Fitting a helical minibinder to the PLEKHM1 PH domain

A surface built largely from beta strands poses a mixed chemical problem for a helical binder. Nonpolar side chains lie beside long, charged lysines and arginines, and exposed backbone groups need hydrogen-bond partners if they are shielded from water. The target here, the PH domain of mouse Pleckstrin homology domain-containing family M member 1, presents such a surface to a 64-residue minibinder. Every structure and outcome described below is computed, and none is measured.

Target sequence: GLMKLGTVARRGAMGIWKEFFCELSPLEFRLYLSDEERTCVESCSLLRCEAVGPAHSDGRFELVFSGKKLALRASSQDEAEDWLDRVREALQ

Starting binder sequence: MIVFSPEQIEALAQRFFAILDRNPTPRVLGMLRAFFDPGDRGASPEEENAFWNELLAFVEEEEQ

Folding the sequences together gives this model.
Amino acid sequence: GLMKLGTVARRGAMGIWKEFFCELSPLEFRLYLSDEERTCVESCSLLRCEAVGPAHSDGRFELVFSGKKLALRASSQDEAEDWLDRVREALQ
Amino acid sequence: MIVFSPEQIEALAQRFFAILDRNPTPRVLGMLRAFFDPGDRGASPEEENAFWNELLAFVEEEEQ
């Protein structure tokens, strides 16, 4: 079942951020281009999730998968904490 | 081969994201993946500069 949806920025080349519409299910964390155009650009299996970072005061957080780290930013620290709580719940 | 300032890189990225929003073809999505996954192209200044020049050429072609 669906655990969380929302807009999250991802840090790319030279520190440039782009917003994606993100979906967390029990098995996957997916990034879509937008809510309106659900073209999936990234899908990360939670079975390969190795670490979840703390939420920072500016809303930054990290998700670490085998061979890949997602540097992410939510709208606030509280929203980042909610994302992290949902991921930890899915990992159980 | 052009060497970019931080301001030029930001402007180019914004032009690319505008193309992506309008027309997310497989080729545009491939460029997006390279933008977020620099490990595939290496980390040397030369490889990074080559990526940005490739992106500029791509963006100029798509804006035609």

In the starting model, the binder's first helix lies against target Met14, Ile16, Lys18 and Leu33. Its second helix covers target Arg10 through Ala13, along with Ile16, Phe20 and Val41, and its third reaches target Ala13 and Met14. Each step makes one or two substitutions in the incumbent, the best design so far, and is judged against it.

Step 1 combines D21Y and F35R, and the variant underperforms the incumbent in silico by a wide margin. Originally, binder Asp21 only grazes target Lys18, while binder Phe35 rests on target Gly12, Ala13 and Ile16 and shares a backbone hydrogen bond with that alanine. The variant cannot be placed reliably on the target, so its contacts are unknown. Burying a charged arginine on this nonpolar patch is plausibly costly, but the tyrosine may also contribute. Both substitutions are dropped.

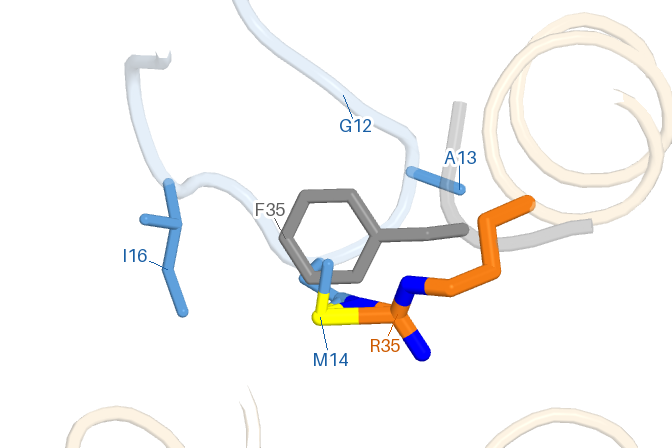
F35R is shown near target Gly12, Ala13, Met14 and Ile16, with the old side chain in gray, the new one in orange and target residues in blue. The close-ups each come from a single predicted structure, whose polar contacts are dashed; the text follows the consensus of the predictions, so the two can differ.

Step 2, F36L, is predicted to stabilize the complex greatly. Binder Phe36 contacts target Arg10, Arg11, Gly12 and Phe20, whereas leucine keeps only Arg10 and Phe20. Elsewhere, binder Arg33 gains a hydrogen bond to the backbone of target Val41, and binder Trp52 reaches target Ile16. One reading is that the smaller side chain, still nonpolar, lets its neighbors settle more closely. A residue can therefore touch less and yet suit the interface better. This variant becomes the incumbent.

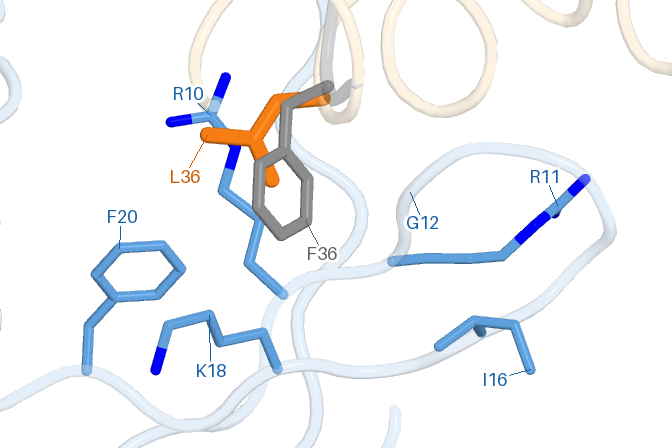
F36L is shown with target Arg10, Arg11, Gly12, Ile16, Lys18 and Phe20.

Step 3 makes L20V, which leaves predicted stability about the same. Near the end of the first helix, binder Leu20 touches target Lys18 and Leu33, and the shorter valine reaches only Leu33. Meanwhile, binder Asp21 forms a salt bridge with target Lys18, and binder Arg33 adds a hydrogen bond to the backbone of target Cys40. These gains may offset the lost packing. The incumbent stands.

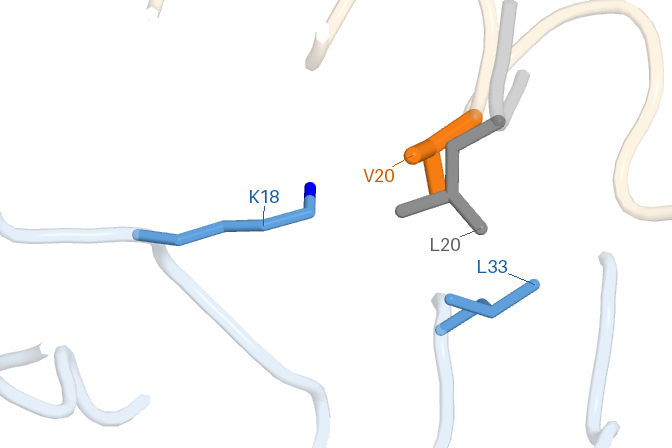
L20V is shown beside target Lys18 and Leu33.

In step 4, F35A underperforms in silico. Alanine preserves the backbone hydrogen bond to target Ala13 but gives up the ring's packing against target Gly12, Ala13 and Ile16. Binder Ile9 also loses target Met14, and binder Trp52 loses target Ala13, although binder Phe51 and Arg33 gain contacts. Because glycine has no side chain, it leaves room for a flat ring to lie close to the strand, and a methyl group probably cannot fill that space. The binder keeps Phe35.

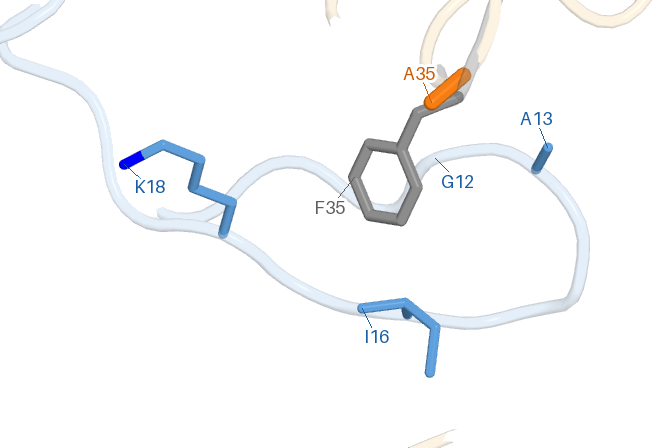
F35A is shown with target Gly12, Ala13, Ile16 and Lys18.

Step 5 pairs I9A with L20V, and together they outperform the incumbent in silico. In the first helix, binder Ile9 touches target Met14 and Ile16, while alanine retains only Met14. Binder Val20 again keeps target Leu33 and releases Lys18. Since L20V alone makes little difference on the same background, the gain points to I9A, either by itself or in concert with valine. Less bulk may ease the helix's fit, though the contacts do not establish this. Both substitutions join F36L in the new incumbent.

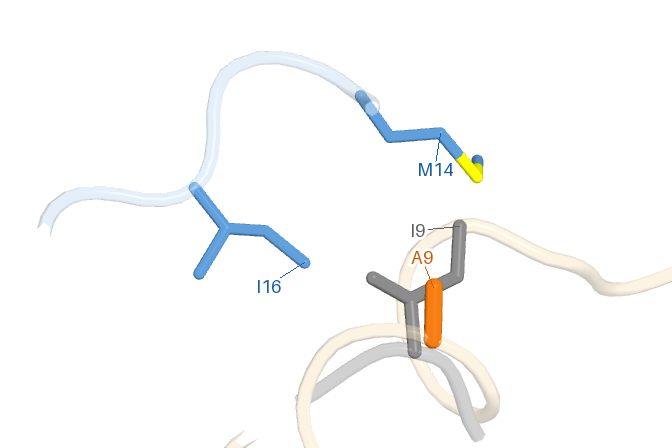
I9A is shown next to target Met14 and Ile16.

Step 6 introduces L32Y, which is predicted to destabilize the complex severely. From the second helix, binder Leu32 nestles among target Lys18, Phe20 and Val41. With tyrosine, no trustworthy bound arrangement emerges. The likely difficulty is that a space suited to leucine must now take a longer, rigid ring and a hydroxyl that needs a polar partner. Leucine stays.

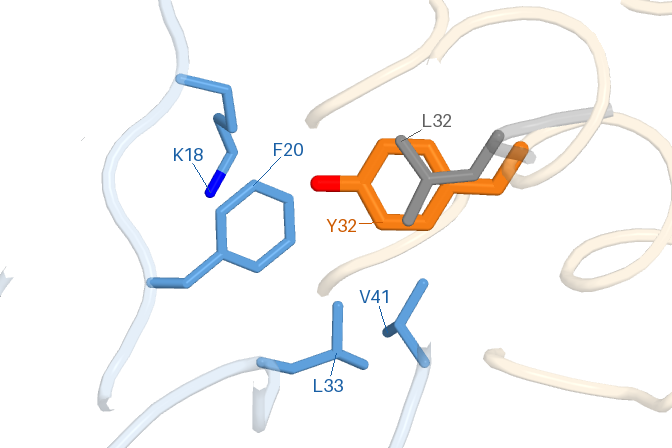
L32Y is shown among target Lys18, Phe20, Leu33 and Val41.

Step 7 reverses a charge with R41E, and the variant is level with the incumbent in silico. Neither arginine nor glutamate at binder position 41 keeps a consistent contact with the target, which probably explains why so large a chemical change matters so little. It is not carried forward.

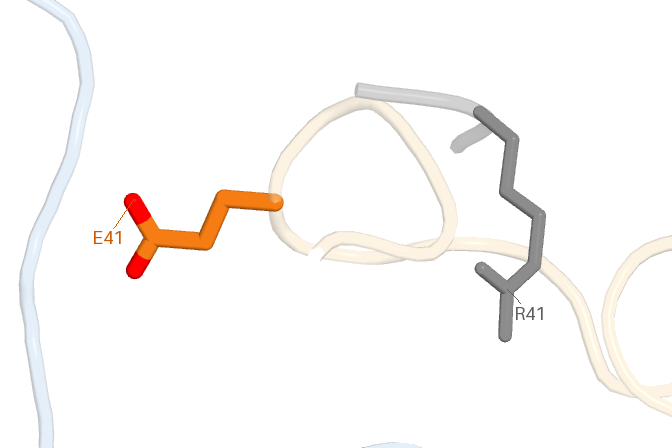
R41E is shown with the old binder overlaid on the new pose and no target residue near enough to draw.

Step 8, F35H with D37E, underperforms in silico. Binder His35 keeps the phenylalanine's contacts with target Gly12, Ala13 and Ile16, including the backbone hydrogen bond, and adds a hydrogen bond to the backbone of Ile16. Binder Asp37 brushes target Arg10 and Lys68, whereas Glu37 has no lasting contact. Stripping water from the more polar histidine ring may cost more than its new bond repays, but the two substitutions cannot be separated here. Neither is kept.

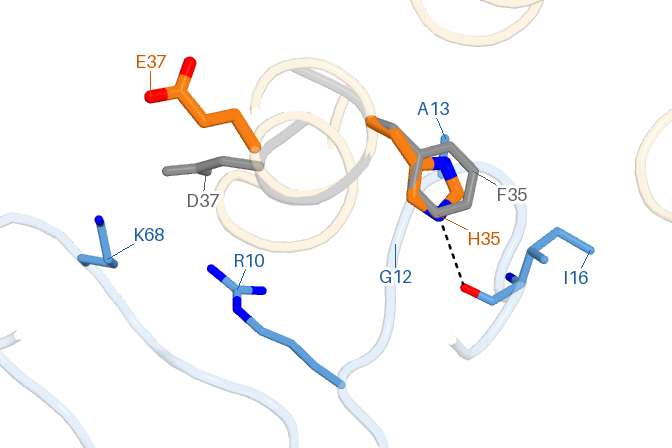
F35H and D37E are shown with target Arg10, Gly12, Ala13, Ile16 and Lys68.

With E10D in step 9, predicted stability is essentially unchanged. Both glutamate and aspartate at this first-helix position make only glancing contact with target Ile16. The charge is conserved, and there seems to be little packing to lose by shortening the side chain. The incumbent retains Glu10.

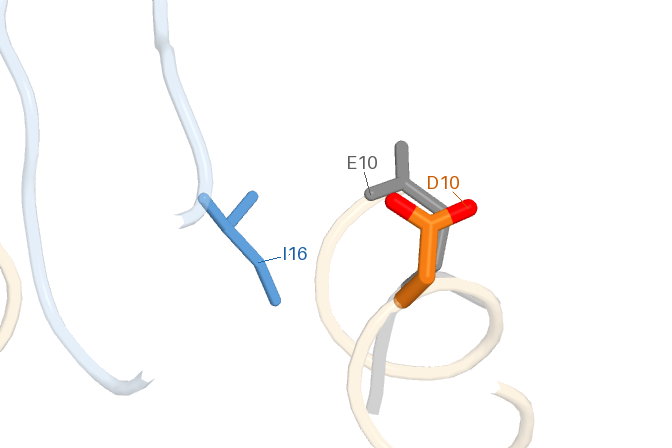
E10D is shown near target Ile16.

Step 10 makes V20W, and a large destabilization of the complex is predicted. Tryptophan touches target Leu33 just as valine does, but other contacts shift. Binder Leu29 moves from target Leu33 to Val41, binder Glu10 settles against target Ile16, and binder Phe51 loses target Ala13. Given that leucine and valine both serve here, the bulky indole may be nudging the whole binder out of its preferred seat. Valine remains.

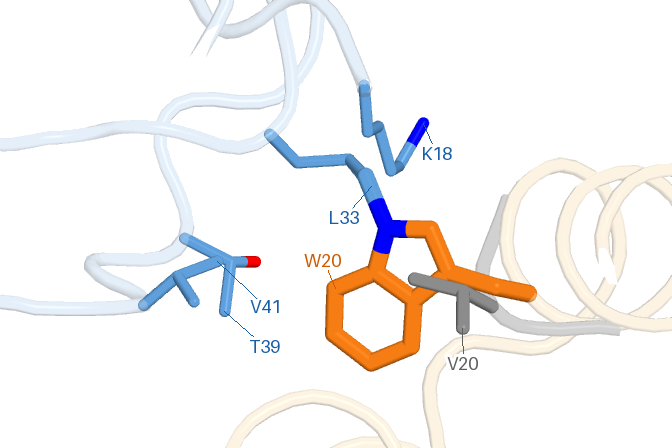
V20W is shown with target Lys18, Leu33, Thr39 and Val41.

The F17H variant of step 11 underperforms the incumbent in silico. Binder Phe17, in the first helix, spans target Ile16 and Lys18, but histidine holds only Lys18. Binder Val20 also trades target Leu33 for Lys18. A phenyl ring suits both isoleucine and the hydrocarbon stem of lysine, and the smaller, more polar ring presumably covers them less well. The substitution is discarded.

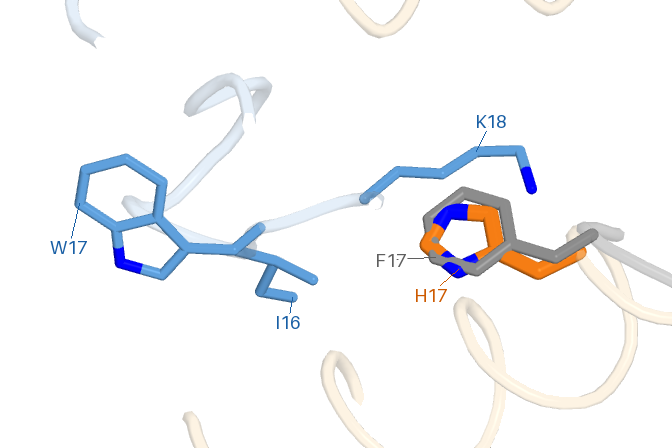
F17H is shown beside target Ile16, Trp17 and Lys18.

Step 12 tries R41M, with no appreciable change in silico. Like arginine and glutamate, methionine finds no regular partner on the target. Positive, negative and nonpolar side chains thus fare alike at binder position 41, suggesting that it lies outside the working interface. The arginine is left in place.

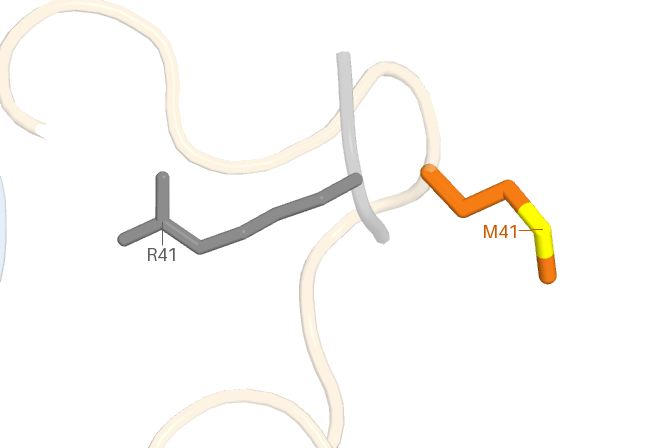
R41M is shown with the old binder superimposed on the new pose and no target residue within drawing distance.

In step 13, R33K performs on a par with the incumbent in silico. Binder Arg33, in the second helix, donates a hydrogen bond to the backbone of target Val41, while lysine merely skims that residue. The bond apparently adds little, perhaps because water can satisfy the same groups. The incumbent is unchanged.

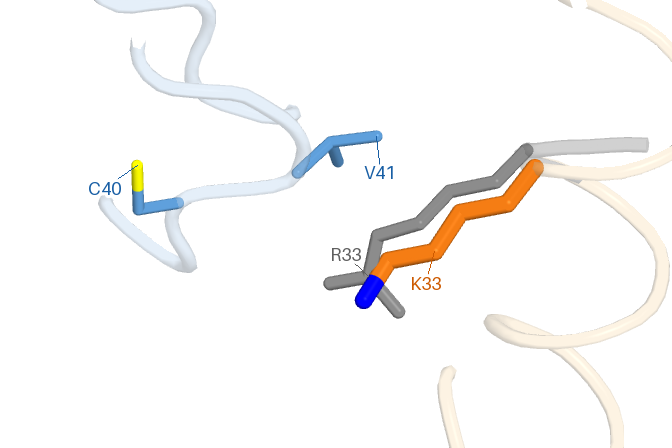
R33K is shown with target Cys40 and Val41.

Step 14, D21E, is predicted neither to stabilize nor to destabilize the complex noticeably. In the incumbent, binder Asp21 forms a salt bridge with target Lys18, and the longer glutamate does not maintain it. Exposed ion pairs often yield little net energy because both partners are well hydrated when apart, which may be the case here. Aspartate stays.

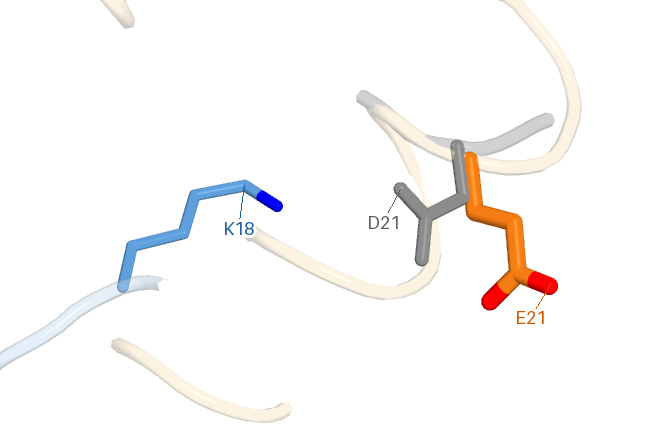
D21E is shown near target Lys18.

Step 15 brings in L29R, and the variant roughly matches the incumbent in silico. Binder Leu29, in the second helix, leans on target Leu33, whereas arginine lies against target Thr39. This suggests a position at the rim, where a long side chain can find alternative packing while leaving its charge in water. The substitution is not adopted.

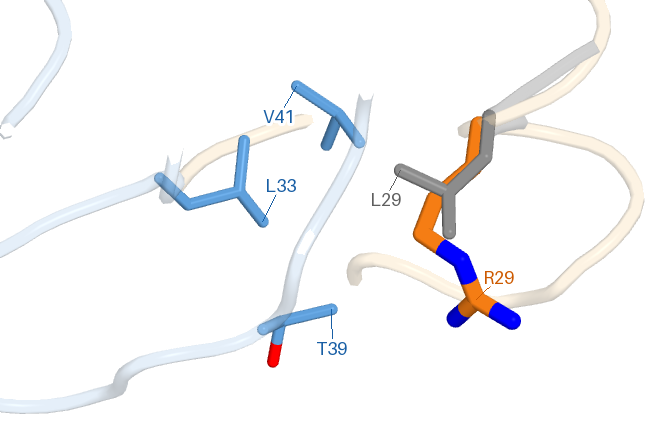
L29R is shown with target Leu33, Thr39 and Val41.

Step 16 makes P38V, which is predicted to stabilize the complex. Binder Pro38, in the second helix, has no persistent target contact, but valine packs against target Ala13. Binder Glu48 also reaches that alanine, and binder Asp40 gains a salt bridge with target Arg10, although it comes close to the like charge of target Glu42. Replacing proline restores a backbone NH and frees the local geometry, so the benefit may come from a reshaped helix as well as from the new packing. The variant becomes the incumbent.

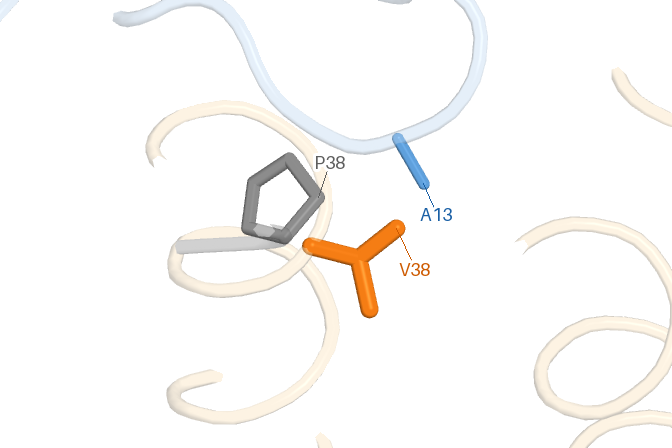
P38V is shown next to target Ala13.

The best design overall carries I9A, L20V, F36L and P38V. It far outperforms the starting binder in silico, and its interface is modelled with confidence.

Final binder sequence: MIVFSPEQAEALAQRFFAIVDRNPTPRVLGMLRAFLDVGDRGASPEEENAFWNELLAFVEEEEQ

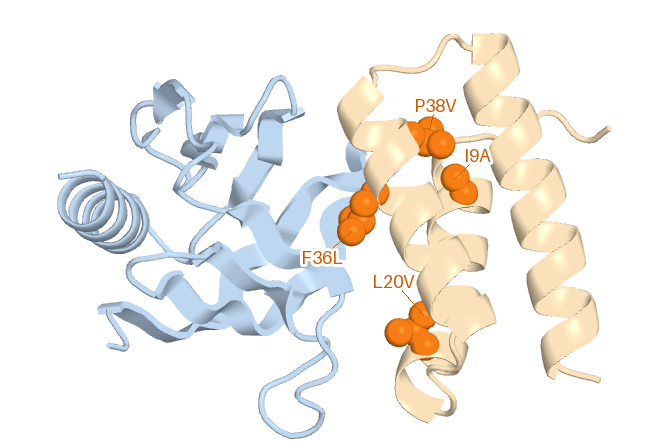
The whole final complex is shown with the target in pale blue, the binder in pale orange and the side chains that differ from the start as orange spheres.

For this target, the predictions favor a nonpolar binding face with carefully sized side chains. Binder position 35 is best served by phenylalanine lying over target Gly12, Ala13 and Ile16, with its backbone bonded to that alanine. A second phenylalanine at binder position 17 covers target Ile16 and Lys18. Leucine suits binder position 32, against target Lys18, Phe20 and Val41, and position 36, against target Arg10 and Phe20. Around this center, the models favor alanine at binder position 9, valine or leucine at 20 and valine in place of proline at 38, while the third helix covers target Ala13 and Met14.

The same predictions argue against large aromatic rings at binder positions 20, 32 and 36, and against trading Phe17 or Phe35 for smaller or more polar residues, although the polar replacements at 35 are tested only alongside other substitutions. Binder positions 10, 21, 29, 33 and 41 tolerate the changes tried, even where a hydrogen bond or salt bridge is lost, so predicted stability appears to depend more on close nonpolar fit than on those peripheral polar contacts.